The target was a DUF951 domain-containing protein from Chloroflexota. Its binding site combined loops bearing histidine and cysteine with strands bearing arginines and hydrophobic side chains, plus a lysine on a helix.

Target sequence: MTQLDIQVDDVVHLRKQHPCGGWQWRVFRIGADIGIVCLTCHRRLMLPRHKFRKAIKTIEHRRSAQPENGDSLLLSESSTSGNP

The binder was an antibody Fv, starting from: VH: QVQLVQSGAEVKKPGASVKVSCKASGYTFTSYLIHWVRQAPGQGLEWMGYINPGNGNTKYAQNFQDRVTMTRDTSISTAYMELSRLRSDDTAVYYCARLNIYSDEEDKRDYWGQGTTVTVSS VL: DIVMSQSPSSLSASVGDRVTITCKSSQSIYSDLDEENLLAWYQQKPGKSPKLLIYWASTRASGVPDRFSGSGSGTDFTLTISSLQPEDFATYYCQQMYSGITFGQGTKLEIK

Co-folded model of the target and the binder:
Amino acid sequence: MTQLDIQVDDVVHLRKQHPCGGWQWRVFRIGADIGIVCLTCHRRLMLPRHKFRKAIKTIEHRRSAQPENGDSLLLSESSTSGNP
Amino acid sequence: QVQLVQSGAEVKKPGASVKVSCKASGYTFTSYLIHWVRQAPGQGLEWMGYINPGNGNTKYAQNFQDRVTMTRDTSISTAYMELSRLRSDDTAVYYCARLNIYSDEEDKRDYWGQGTTVTVSS
Amino acid sequence: DIVMSQSPSSLSASVGDRVTITCKSSQSIYSDLDEENLLAWYQQKPGKSPKLLIYWASTRASGVPDRFSGSGSGTDFTLTISSLQPEDFATYYCQQMYSGITFGQGTKLEIK
Repeated sequence: MTQLDIQVDDVVHLRKQHPCGGWQWRVFRIGADIGIVCLTCHRRLMLPRHKFRKAIKTIEHRRSAQPENGDSLLLSESSTSGNP
Repeated sequence: QVQLVQSGAEVKKPGASVKVSCKASGYTFTSYLIHWVRQAPGQGLEWMGYINPGNGNTKYAQNFQDRVTMTRDTSISTAYMELSRLRSDDTAVYYCARLNIYSDEEDKRDYWGQGTTVTVSS
Repeated sequence: DIVMSQSPSSLSASVGDRVTITCKSSQSIYSDLDEENLLAWYQQKPGKSPKLLIYWASTRASGVPDRFSGSGSGTDFTLTISSLQPEDFATYYCQQMYSGITFGQGTKLEIK
């Protein structure tokens, strides 16, 4: 957990749900701080790298992979029943 | 300049459904959540949920989860709230609101519709 | 669900008085990520939509007079009106936005 490979437009899933109900944020700036924008409520935050690293659970590099692949997910119910 | 204009008053019988509209103007409709809040006569404010007009995603308050549906039509900048299986204690004024606290908008204020009175009586 | 408890439920005061209204949440509403207490105060007059006064516990919304101030953190919050004006007689609600939204029961402020 000492190094993160992060790029602008990456989508991160945070460890803790944002109060608006969102989980996913897009990286919009990488510099001394990491800029993220909530994909649910559009809140923008600038986090020190160490705080960003502690807050994220997963990183999804931006790709053209939005297919509805999870037929098992469609069968598994609750993955889509929550809020966004 | 920002305005939320709601549909007119409704009178319904128990068991029916009601669909209230909220037409937005003066801003980019898809960029802000629309919340729905109701208020029974002489009572306090009760949050029902929100819709994200940009992608159609919703979050409903637990008490309404099984009876409320929130939708939108981005072509006419309009949000909708439909409440089904109405009962007399659903009699209330229903508001739509743009609660602007989470956005990076410099001018921090809320915008509320004028309210829609729904009366449920047998 | 986070319960918001307001007190008092009503009070009477005169123009020029200083009043305080309290609001207590059933759990902390401090957002570590946002570094803010996610509490708002609303004013509502009969027949009108609610009006935002204070957000993030202590920040005045645009156009709200300086006599309105908010304070508190964690679970305990206060709205203060330092010198009541005739237009301030209304019902006041606190609101958390930490997990969903819930409102307090309201405090009706009446002229004495």

Nothing here was measured in a lab; both the structures and the binding outcomes were computed. Binder residues are marked HC (heavy chain) or LC (light chain), and numbering is sequential along each chain. Each step was compared with the incumbent, the best design up to that point.

Step 1 was LC G100->E in CDR-L3, where the glycine had no consistent target contact. Carrying it, the binder was predicted to bind worse than the incumbent, so glycine stayed. The variant could not be placed reliably on the target, leaving no contacts to explain the loss.

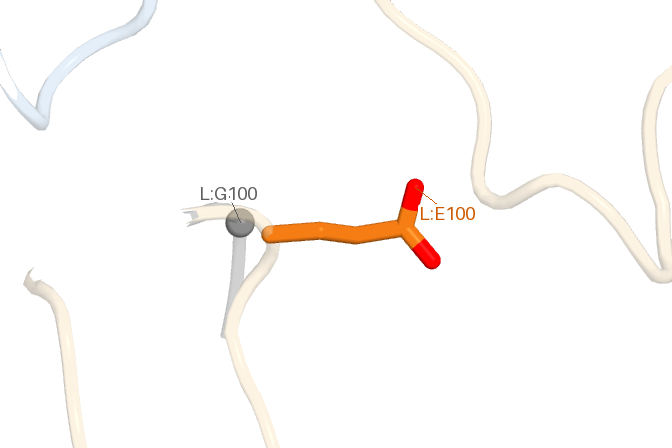
LC G100->E laid onto the earlier pose, old residue gray and new orange, with no target residue (blue in these close-ups) near enough to draw. Each close-up shows one of several predicted models, with close polar atoms joined by dashes; the discussion ignores those that don't recur across predictions.

Step 2, HC Y102->F, removed the hydroxyl from a CDR-H3 tyrosine resting against target C41. This seemed to enhance predicted affinity, and the variant became the incumbent. The phenylalanine touched target H18, C20, C41 and R43. HC N100 also gained packing and a hydrogen bond to the backbone of target C41, while LC D34 settled against target H18. Without a hydroxyl to accommodate, the ring probably sat more snugly between the cysteine-bearing loops.

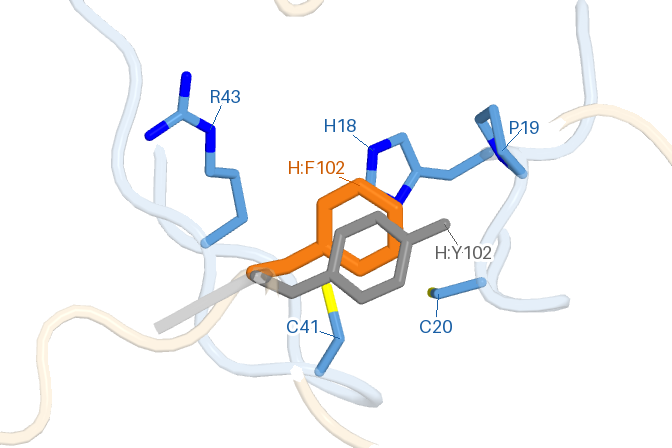
HC Y102->F beside target H18, P19, C20, C41 and R43.

Step 3, HC F102->M, put a flexible side chain where the ring met target H18, C20, C41 and R43. Modeling suggested that the binder lost affinity, and phenylalanine remained. Methionine reached only target C41, and HC N100 lost its hold on that cysteine. Hydrophobicity alone apparently could not substitute for a broad, flat ring.

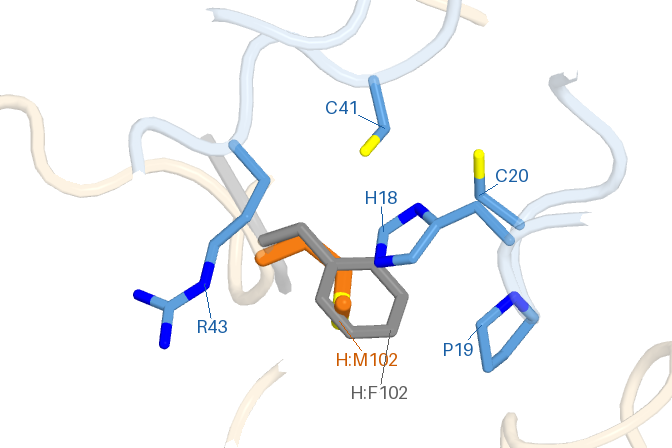
HC F102->M beside target H18, P19, C20, C41 and R43.

Step 4 was LC D34->Y in CDR-L1. The aspartate touched and hydrogen-bonded to target H18, and held target R43 through a salt bridge and a backbone hydrogen bond. Carrying tyrosine, the binder was predicted to bind far worse, and it was dropped. No dependable pose emerged, but a bulky neutral ring would be expected to forfeit the charge pairing and might crowd the site.

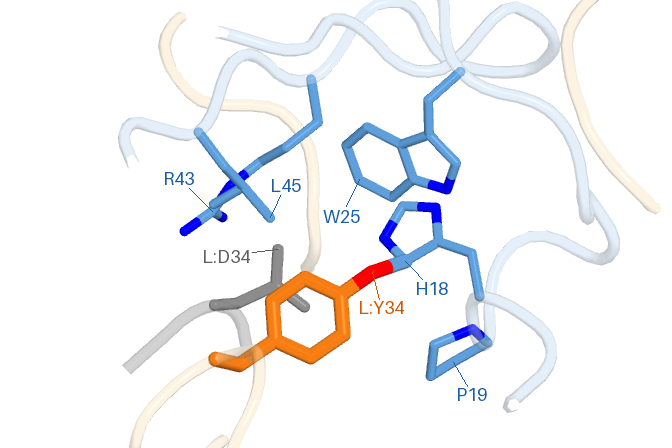
LC D34->Y with target H18, P19, W25, R43 and L45.

Step 5 paired HC Y32->H in CDR-H1 with HC D104->N in CDR-H3. The old residues lay against target H42 and R44, respectively. Together the replacements appeared to enhance computed affinity, and both were carried forward. The histidine still touched target H42, while the asparagine hydrogen-bonded to the backbone of target R44. An amide can donate a hydrogen bond where a carboxylate cannot, which may have helped, but neither replacement was tested alone.

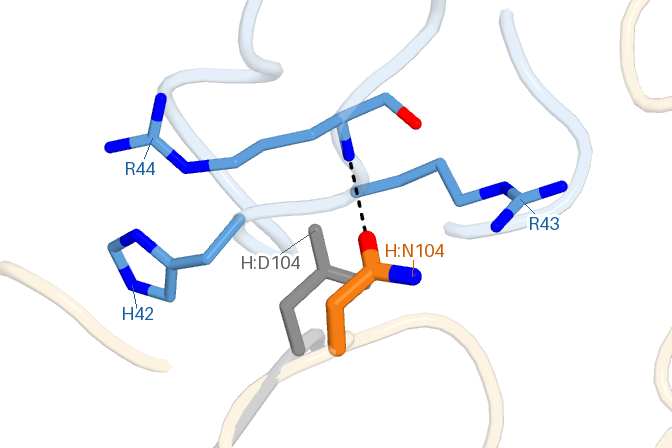
HC D104->N with target H42, R43 and R44.

Step 6 was HC F102->L, at a ring that by then contacted target H18, P19, C20, C41 and R43. Modeling suggested a loss of affinity, so the incumbent stood. Leucine kept target H18, P19 and C20 but missed C41 and R43, and HC N100 came away from target C41. The smaller side chain seemed unable to span both sides of the site.

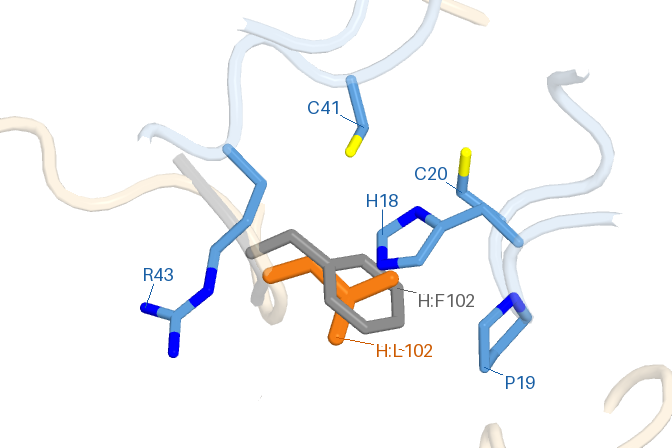
HC F102->L among target H18, P19, C20, C41 and R43.

Step 7, HC F102->Y, returned the hydroxyl to that same ring between the target's loops. With tyrosine, the binder was predicted to bind far worse, and the replacement was discarded. The ring touched only target H18 and P19, HC N100 let go of target C41, and LC D34 lost its packing against target H18. New contacts from HC L33 to target C20 and LC L33 to target L14 did not compensate. As in step 2, the hydroxyl appeared to prevent the ring from seating fully.

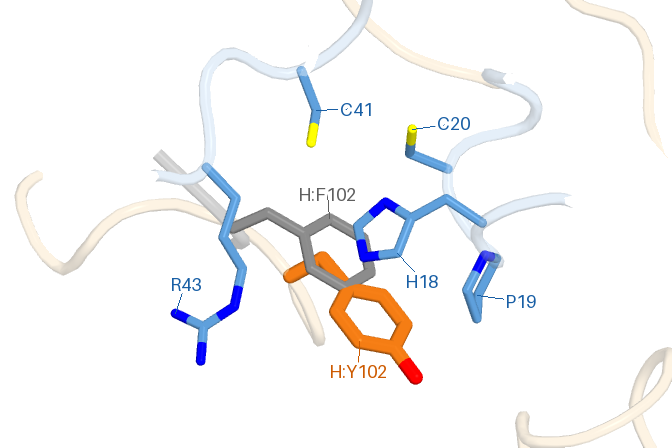
HC F102->Y among target H18, P19, C20, C41 and R43.

Step 8, HC F102->N, offered a small polar amide to the surface the ring covered, including target P19 and both cysteines. This seemed to diminish predicted affinity sharply and was not kept. The binding pose was uncertain, though losing a large nonpolar contact was a plausible cause.

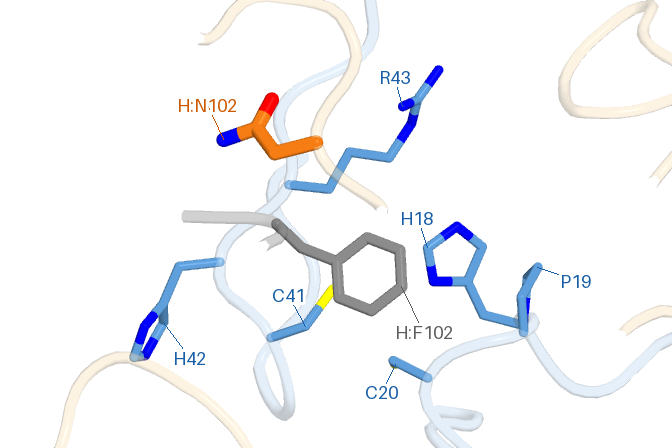
HC F102->N with target H18, P19, C20, C41, H42 and R43.

Step 9 was LC W56->D in CDR-L2, where tryptophan lay against target R43. Modeling suggested that the binder lost a great deal of affinity, so tryptophan stayed. The aspartate did form a salt bridge with target R43. However, LC D34 traded its backbone hydrogen bond to that arginine for packing, and HC N100 stopped packing against target C41. With LC D34 already supplying a countercharge, the arginine probably benefited more from an aromatic face than from another acid.

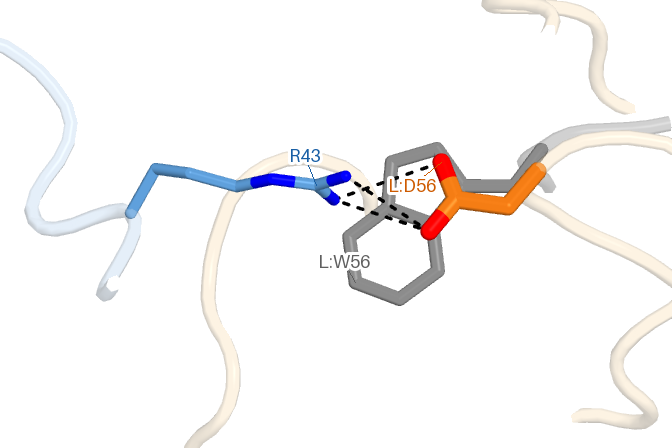
LC W56->D next to target R43.

Step 10, HC N100->P, replaced the CDR-H3 asparagine that touched target C41 and hydrogen-bonded to its backbone. Carrying proline, the binder was expected to bind far worse, and it was set aside. Proline made no lasting contact, and packing vanished between HC L33 and target T40, HC F102 and target R43, and LC D34 and target H18. It cannot donate a hydrogen bond, and its rigid backbone may have reshaped the loop.

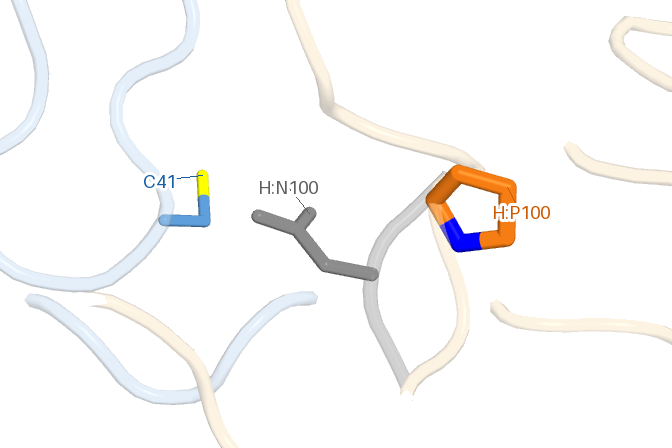
HC N100->P next to target C41.

Step 11 combined HC F102->T with HC S103->H. The phenylalanine covered target H18, P19, C20, C41 and R43, whereas the serine only grazed target C41, H42 and R43. The pair seemed to diminish computed affinity greatly, and neither was retained. There was no trustworthy pose. Losing the ring was a likely cause given the earlier steps, but the histidine's share could not be separated.

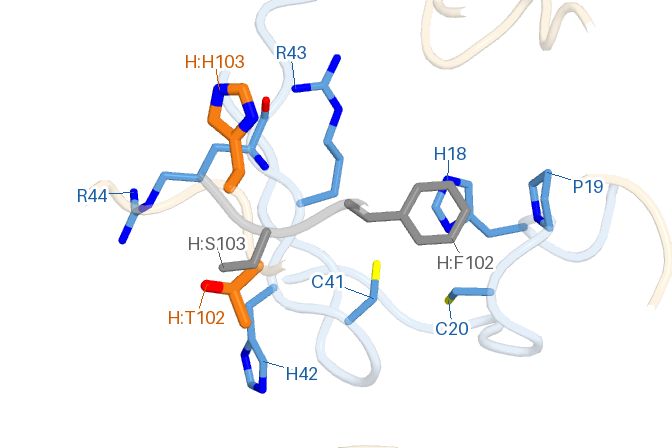
HC F102->T and HC S103->H laid onto the earlier pose, with target H18, P19, C20 and C41 through R44.

Step 12 was HC I101->Q, at a CDR-H3 position with no persistent target contact. Modeling suggested that affinity fell, leaving the incumbent in place. Glutamine did not engage the target either, yet HC N100 lost target C41 and HC F102 lost target R43. The isoleucine may have helped hold its neighbors in position.

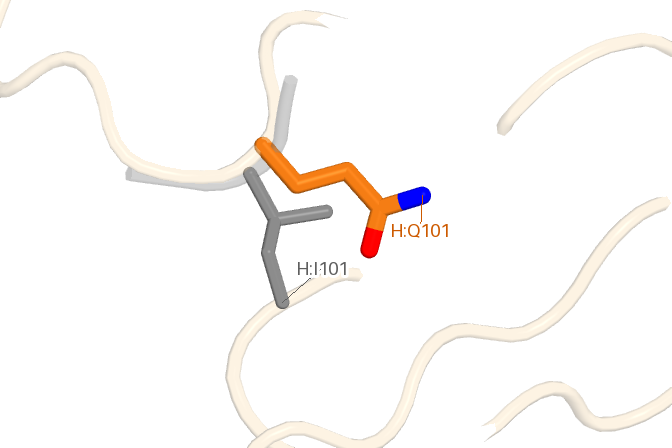
HC I101->Q, with no target residue near enough to draw.

Step 13, LC L38->V, shortened a CDR-L1 side chain that leaned on target P19. Carrying valine, the binder was predicted to bind better and became the incumbent. Valine still touched that proline, while LC D34 lost its backbone hydrogen bond to target R43. These contacts did not explain the gain.

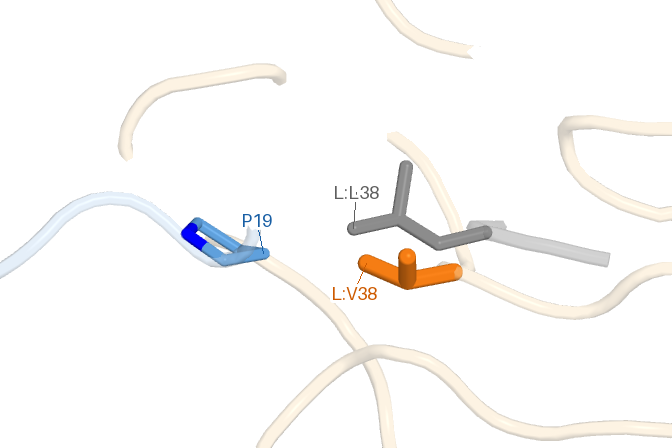
LC L38->V next to target P19.

Step 14 joined HC E105->Y in CDR-H3 with LC L33->M in CDR-L1. The glutamate formed a salt bridge with target R44, and the leucine nestled among target L14, W25, L45 and L47. The replacements appeared to diminish predicted affinity, and both were dropped. Tyrosine merely brushed target H42 and R44, methionine missed target L47, and LC D32 lost a backbone hydrogen bond to target K51. HC Y50 gained a hydrogen bond to target Q17 and contact with G21. Either the lost charge pair or the poorer hydrophobic fit could have outweighed those additions.

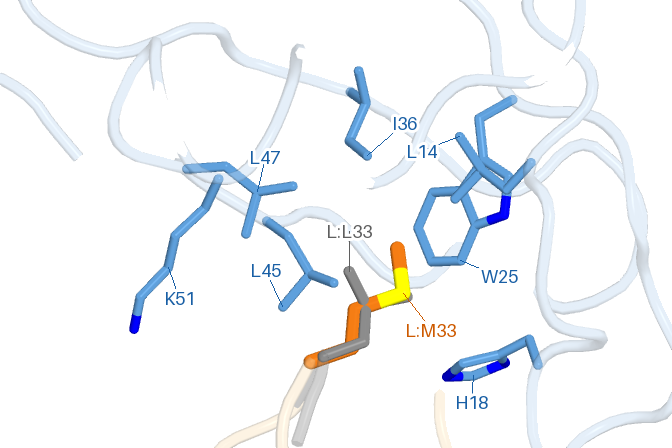
LC L33->M with target residues including L14, W25, L45, L47 and K51.

Step 15, HC E105->D, shortened the acid paired with target R44. Modeling suggested that the binder retained about the same affinity, so the incumbent kept its glutamate. Aspartate preserved the salt bridge, and HC F102 added a backbone hydrogen bond to target R43. Charge seemed to matter more here than reach.

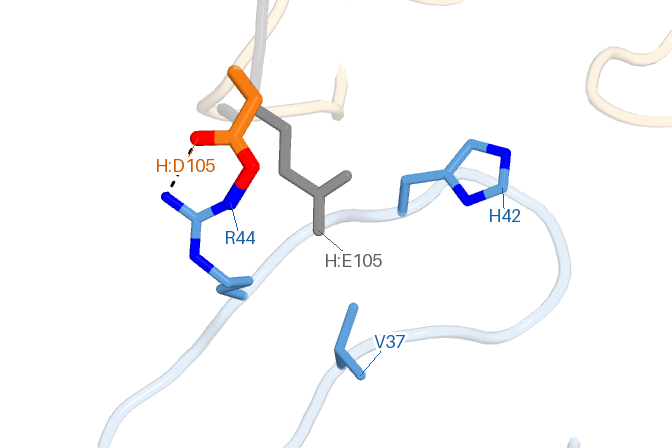
HC E105->D with target V37, H42 and R44.

The best design overall came from step 13 and carried HC Y32->H, HC Y102->F, HC D104->N and LC L38->V. It was predicted to bind far better than the start, with a confidently modeled interface.

Final sequence: VH: QVQLVQSGAEVKKPGASVKVSCKASGYTFTSHLIHWVRQAPGQGLEWMGYINPGNGNTKYAQNFQDRVTMTRDTSISTAYMELSRLRSDDTAVYYCARLNIFSNEEDKRDYWGQGTTVTVSS VL: DIVMSQSPSSLSASVGDRVTITCKSSQSIYSDLDEENVLAWYQQKPGKSPKLLIYWASTRASGVPDRFSGSGSGTDFTLTISSLQPEDFATYYCQQMYSGITFGQGTKLEIK

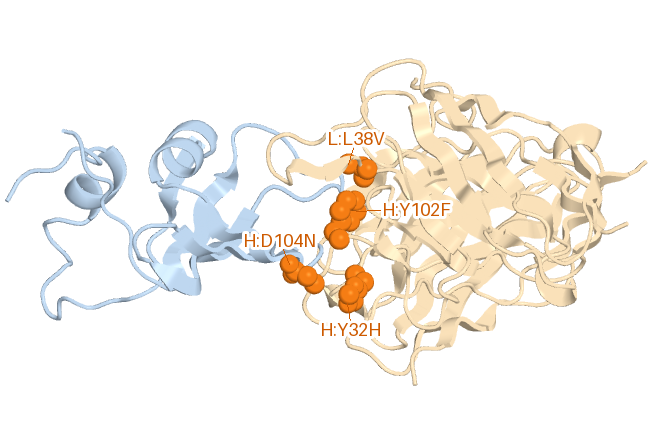
The final complex, with the target pale blue, the binder pale orange and side chains that differ from the start as orange spheres.

For this target, the predictions favored phenylalanine at HC 102, bridging target H18, P19, C20, C41 and R43. Beside it, they favored asparagine at HC 100 to bond with the target C41 backbone, and isoleucine at HC 101, probably as loop support. The target's basic residues were met by acids: LC D34 at R43, glutamate or aspartate at HC 105 for R44, and LC E35, never varied, at K51. The preferred packing came from LC W56 against target R43, valine at LC 38 against target P19, and LC L33 in the hydrophobic patch around target W25. HC H32 and HC N104 were favored as a pair.

The models argued against tyrosine or any tested nonaromatic residue at HC 102, proline at HC 100, glutamine at HC 101 and glutamate at LC 100, as well as HC Y105 combined with LC M33. They also disfavored giving up either the acid at LC 34 or the aromatic ring at LC 56, suggesting that target R43 was best served by having both.